Mutations of a minibinder against a putative cold-shock DNA-binding protein

The starting design was an 88-residue helical minibinder that laid its fourth and fifth helices across the strands and adjoining loops of its target, a putative cold-shock DNA-binding protein. All complexes described here were modelled, and the binding outcomes are predictions drawn from them rather than measurements.

Target sequence: MPTGTVKFFNEDKGFGFITPENGGTDVFVHVSALQRGGTLKEGQKVSYELGQDRKTGKSKAENVSAL

Starting binder sequence: QLGYSKEEAAEKVLNILKATRGDQAAALREIRKLERKASKEGKRIAKVIIDNPKGMLTVLNDNVKKGASAQTILDNLELAADAREENQ

A model of the two together, with the target as the first chain:
């Protein structure tokens, strides 16, 4: 199960990026992907699934949970 | 005139990040110049960075160090631009 650390999160715009624990480029996250709602903060450890935007096919995080 | 396409804008962002080598103030100055010359779609991309420079430049500089392509930059900027517009 992929895990990472939130690199930043813009609460006003509802998006941010996750640095994967095992390397690779950062992963986009939208606030709607949070399983329990709420928000994220820089430095928050999370688990997530790597998914694709339905409309565009672009890679993004899904089912994101704070650890 | 039409200005830089979103693809051209993403390529220019990549080149700016490489040329400025992590200097966020220098990168932001060049990205503001790029935005002024870009098409509507290219401005949309550039404004993601201009509206949130510390966070976006940190991500983008790190991704360039990891070898990110202009397409990866464009994809991430478009996802962020879509999120900005959902809150309008």

The binder covered an aromatic patch formed by target Phe8, Phe15, Phe17 and Phe28. Around it, binder Asp62, Lys66 and Glu78 made salt bridges with target Lys7, Asp26 and Lys58, respectively. Each trial altered the best design so far, termed the template.

The first trial, M56F, replaced a helix 4 methionine that rested on target Phe8, Phe15 and Phe17. Carrying this mutation, the binder was predicted to bind more weakly than the template. The new ring met the same residues, so the contacts did not explain the loss, although a rigid ring may have fitted less easily than an aliphatic chain.

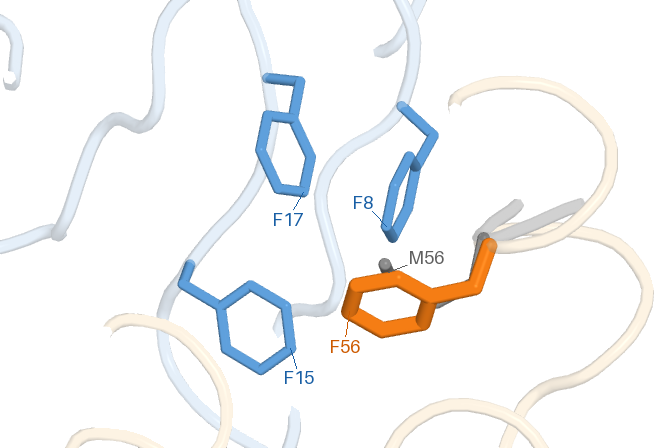
M56F beside target Phe8, Phe15 and Phe17, with the old side chain gray, the new one orange and target residues blue. Throughout, dashed lines are the polar contacts of just the one model drawn; the discussion ignores those that don't recur across predictions.

In helix 5, E78N removed the glutamate paired with target Lys58. The prediction flagged a large loss of affinity. The asparagine only grazed target Thr56, and binder Asn63 lost its hold on target Asp26, suggesting that the salt bridge had helped seat both helices.

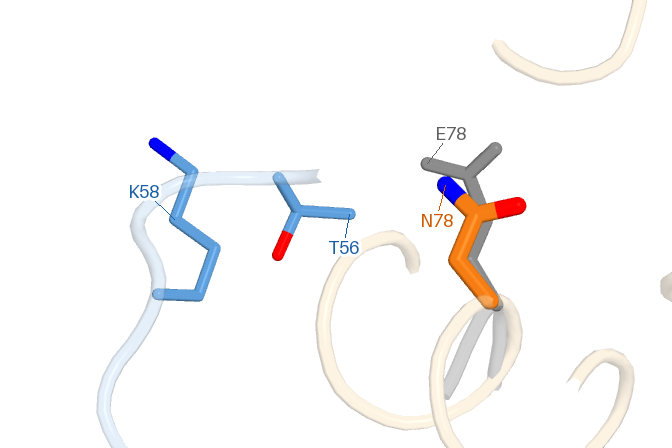
E78N with target Thr56 and Lys58.

K37A shortened a helix 2 lysine that had no stable contact with the target. This variant's computed binding was on par with the template's. The alanine likewise lay outside the interface.

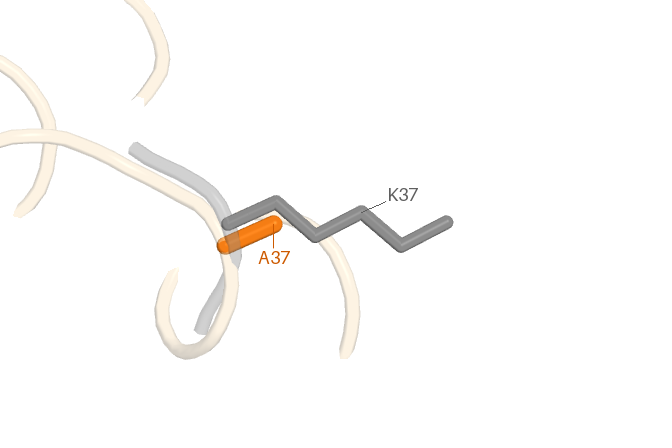
K37A, with no target residue close enough to draw.

N52D placed a charge on a binder loop residue that brushed target Phe8 and Asn10. With it applied, predicted binding was enhanced, and the variant became the template. Asp52 formed a hydrogen bond with Asn10, probably securing a loose edge of the interface.

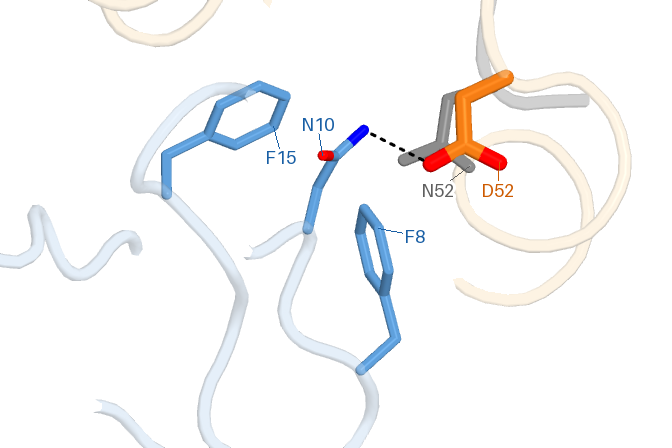
N52D with target Phe8, Asn10 and Phe15.

D52L then exchanged that partner of target Asn10 for leucine. The modelled interaction matched that of the template, which kept Asp52. The leucine lay against target Asn10, Lys13 and Phe15, so packing apparently could substitute for the hydrogen bond.

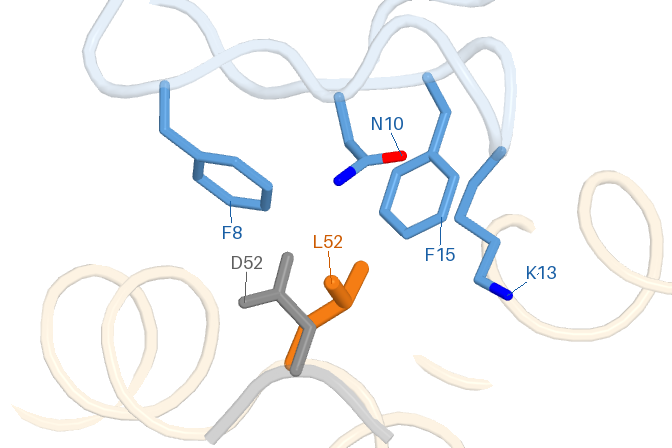
D52L with target Phe8, Asn10, Lys13 and Phe15.

G55D added a side chain to a helix 4 glycine that scarcely reached target Phe8. A gain in affinity was predicted, and the mutation was carried forward. Asp55 packed against Phe8, and replacing a flexible glycine may also have steadied the helix.

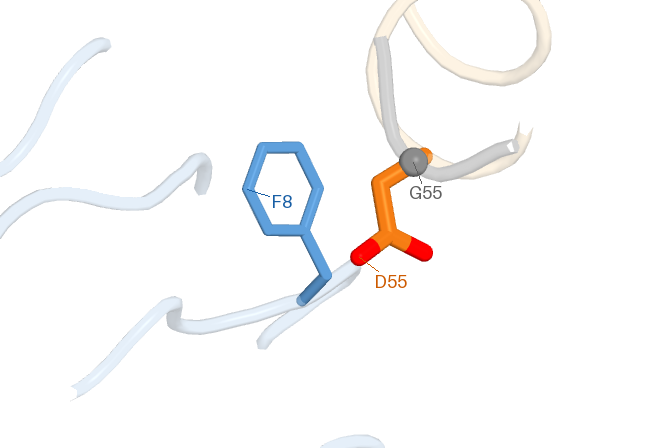
G55D with target Phe8.

K66D reversed the charge of a helix 4 lysine that paired with target Asp26, lay along Gly24 and Thr25, and hydrogen-bonded to the Gly24 backbone. Modelled binding of this variant was far weaker than the template's. The aspartate kept only a glancing contact with Gly24, and binder Asn63 disengaged from the same loop. A short acid presumably could not replace the lysine's bonds and was repelled by Asp26.

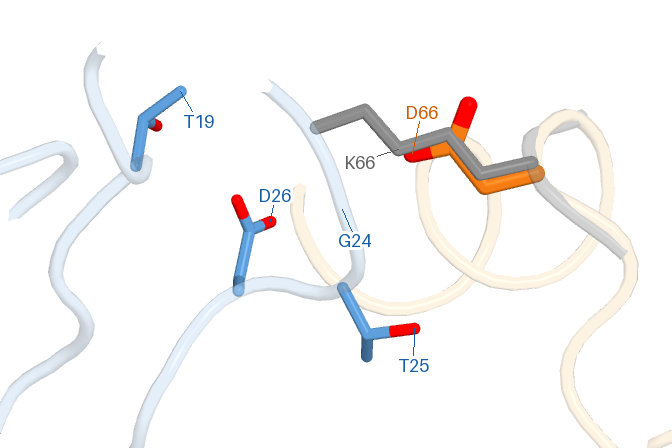
K66D with target Thr19, Gly24, Thr25 and Asp26.

A83F enlarged a helix 5 alanine that sat on target Phe15. With this change, binding was expected to be greatly reduced. The ring lay on target Phe28 and His30 instead, and binder Glu86 lost its hydrogen bond to His30. The space over Phe15 probably accommodated only a small residue.

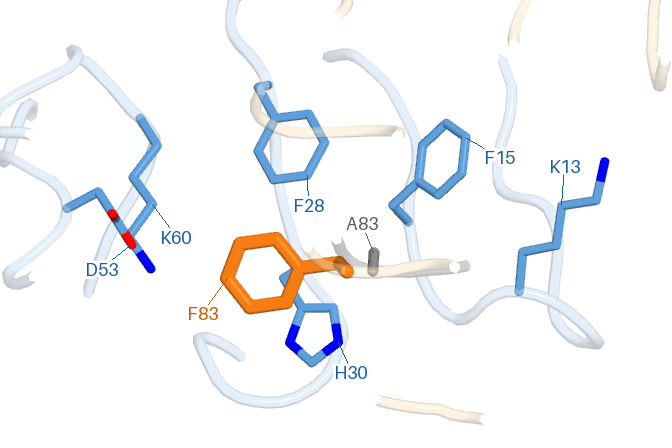
A83F with nearby target residues, including Phe15, Phe28 and His30.

M56L returned to the methionine over target Phe8, Phe15 and Phe17. Carrying leucine, the binder was predicted to match the template, and Met56 stayed. Leu56 no longer reached Phe17, but a new salt bridge between binder Asp51 and target Lys13 may have compensated.

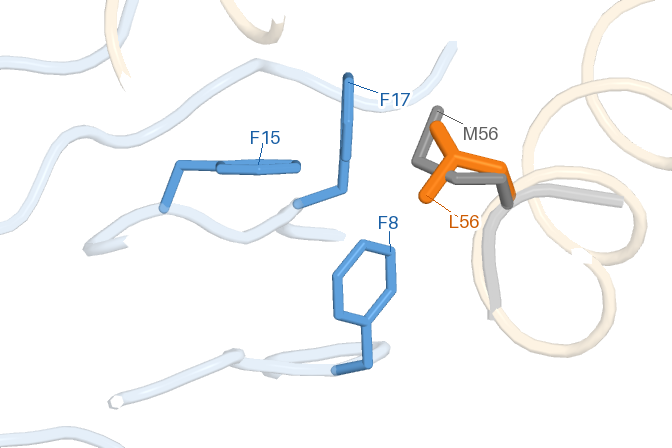
M56L with target Phe8, Phe15 and Phe17.

I73L altered a helix 5 residue with no lasting target contact. The prediction indicated little change in affinity. The leucine did not engage the target either, which likely explained the result.

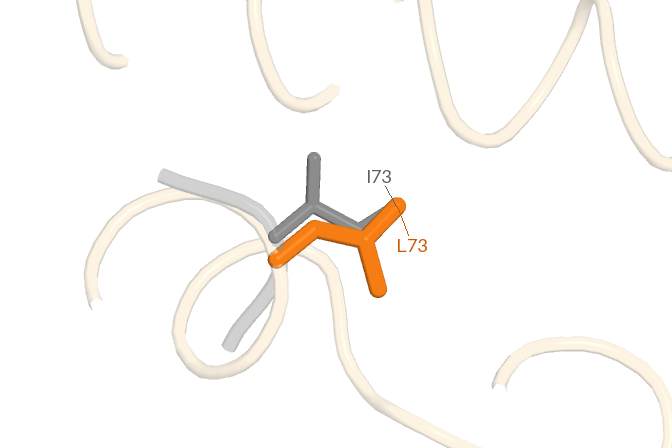
I73L, with no target residue near enough to show.

N87H replaced a helix 5 asparagine that touched target Lys13 and hydrogen-bonded to its backbone. Computed binding for this variant was level with the template's. The histidine lost the bond but lay against target Asp12 and Lys13, apparently an even exchange.

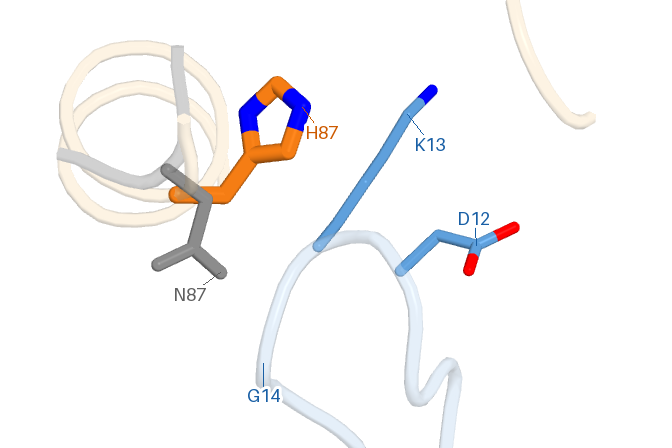
N87H with target Asp12, Lys13 and Gly14.

L79A trimmed a helix 5 leucine lodged against target Phe28 and Lys58. With it applied, predicted binding fell sharply. The alanine reached only Phe28, suggesting that the leucine's bulk was needed to cover both the ring and the lysine's aliphatic stem.

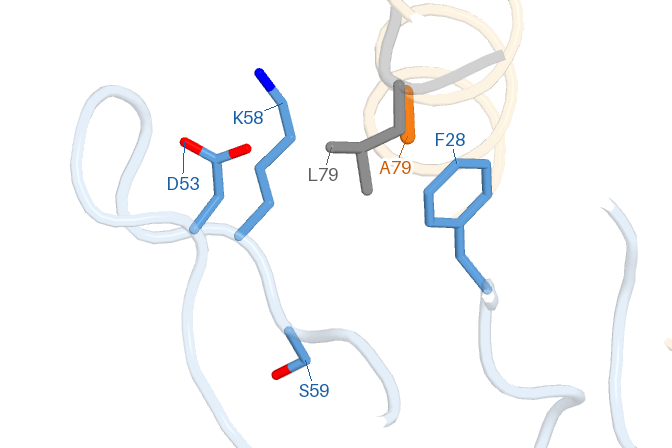
L79A with target Phe28, Asp53, Lys58 and Ser59.

N63P put proline in helix 4, where asparagine had touched target Thr25 and Asp26 and hydrogen-bonded to the Asp26 backbone. The resulting binder formed a far weaker modelled interaction than the template. Pro63 made no stable contact, binder Met56 left target Phe8 and Phe17, and binder Lys66 stopped packing against target Gly24. Besides removing the hydrogen bond, proline probably distorted the helix.

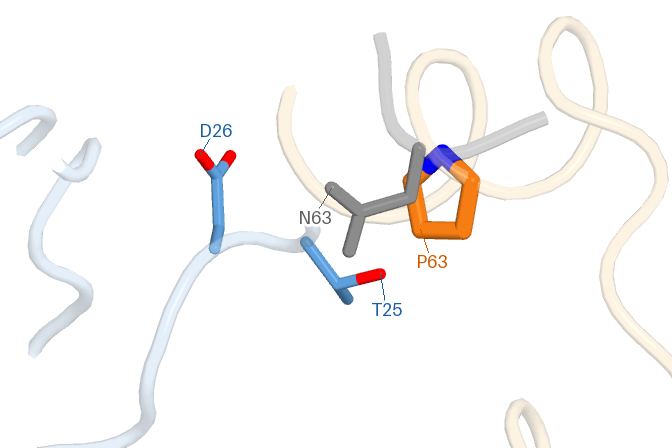
N63P with target Thr25 and Asp26.

N76F substituted an aromatic ring for a helix 5 asparagine resting on target Phe17. The prediction signalled higher affinity, and this variant became the template. Phe76 spanned target Phe17, Thr25 and Asp26, while binder Asn63 gave up Thr25 and gained another hydrogen bond to Asp26. The wider coverage seemingly outweighed a lost contact between binder Met56 and target Phe8.

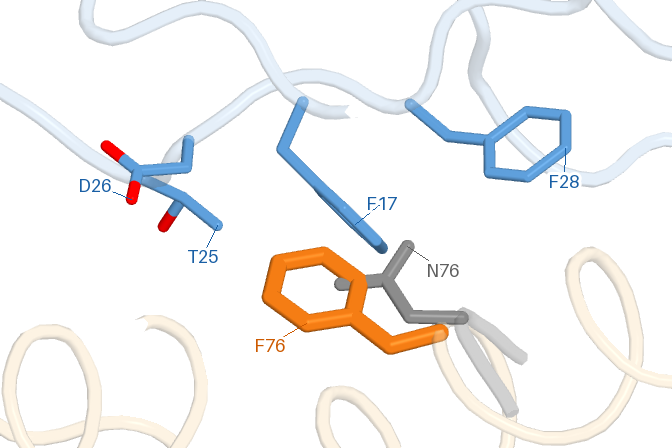
N76F with target Phe17, Thr25, Asp26 and Phe28.

D62S removed the helix 4 charge that paired with target Lys7. This variant's predicted binding was comparable to the template's, and Asp62 remained. The serine hydrogen-bonded to Lys7, so a neutral polar partner appeared sufficient.

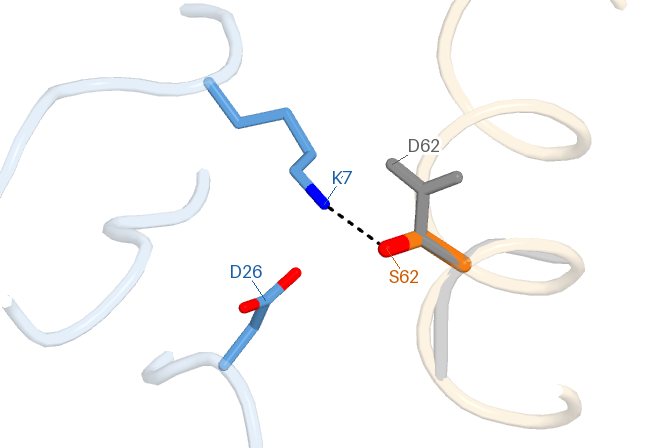
D62S with target Lys7 and Asp26.

N63T changed the asparagine that now hydrogen-bonded to both the backbone and side chain of target Asp26. With threonine in place, binding was expected to be reduced. Thr63 hardly reached Asp26, and binder Val59 and Phe76 also lost contact with it. The shorter, branched side chain probably could not hold this target loop close.

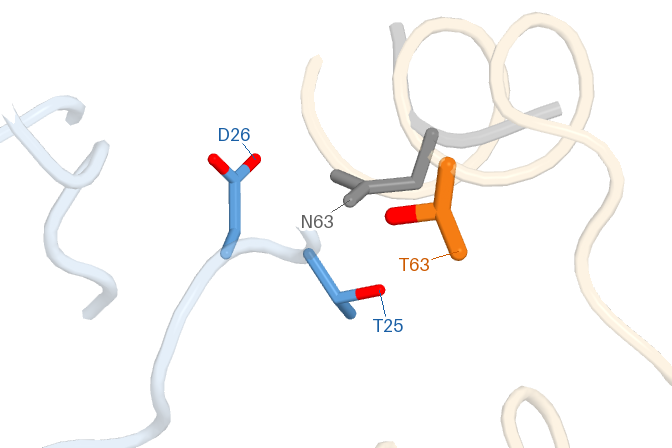
N63T with target Thr25 and Asp26.

F76I exchanged the ring spanning target Phe17, Thr25 and Asp26 for a branched aliphatic group. Carrying it, the binder was predicted to bind less strongly than the template. Ile76 touched only Phe17, as the asparagine had, implying that the ring's reach and shape mattered beyond hydrophobicity alone. A new contact between binder Ala83 and target Phe28 evidently did not compensate.

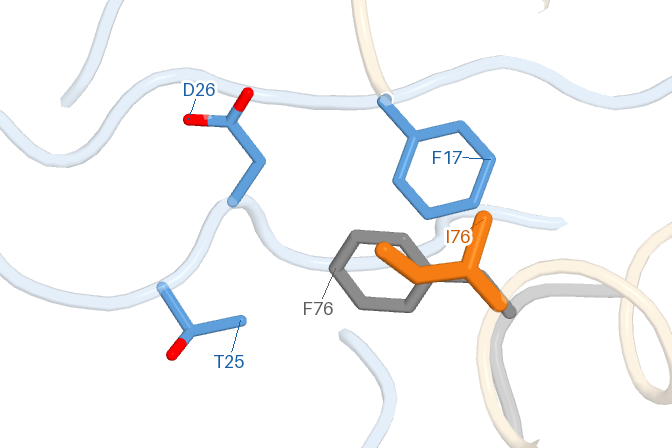
F76I with target Phe17, Thr25 and Asp26.

The best design carried N52D, G55D and N76F. Its interface was modelled with confidence, and its predicted binding was far better than that of the starting design.

Final binder sequence: QLGYSKEEAAEKVLNILKATRGDQAAALREIRKLERKASKEGKRIAKVIIDDPKDMLTVLNDNVKKGASAQTILDFLELAADAREENQ

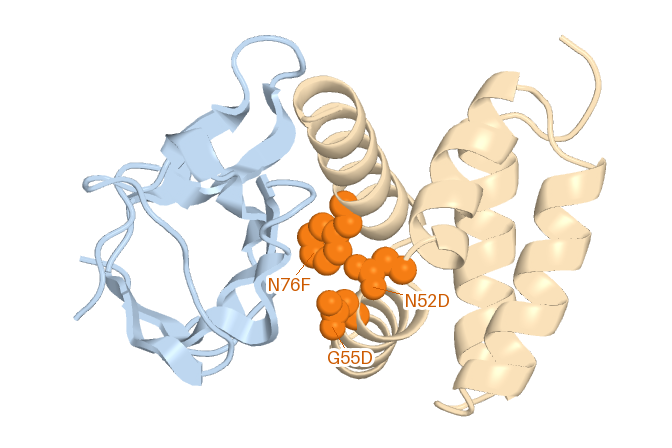
The final complex, with the target pale blue, the binder pale orange and the side chains changed by N52D, G55D and N76F as orange spheres.

Overall, the predictions favored a binder that covered the target's aromatic patch with nonpolar side chains of suitable size: methionine or leucine at binder position 56, phenylalanine at 76, leucine at 79 and a small alanine at 83. Binder Val59 and Ala80 also lay on the patch but were not varied. At the rim, the predictions favored binder Asn63 and Lys66 against the target loop from Gly24 to Asp26, and binder Glu78 against target Lys58. They also rewarded aspartate or leucine at 52 to engage target Asn10, and aspartate over glycine at 55 beside target Phe8, while positions 62 and 87 each tolerated another polar residue. The changes they disfavored were phenylalanine at 56 or 83, smaller side chains at 76 or 79, proline or threonine at 63, and loss of the complementary charge at 66 or 78.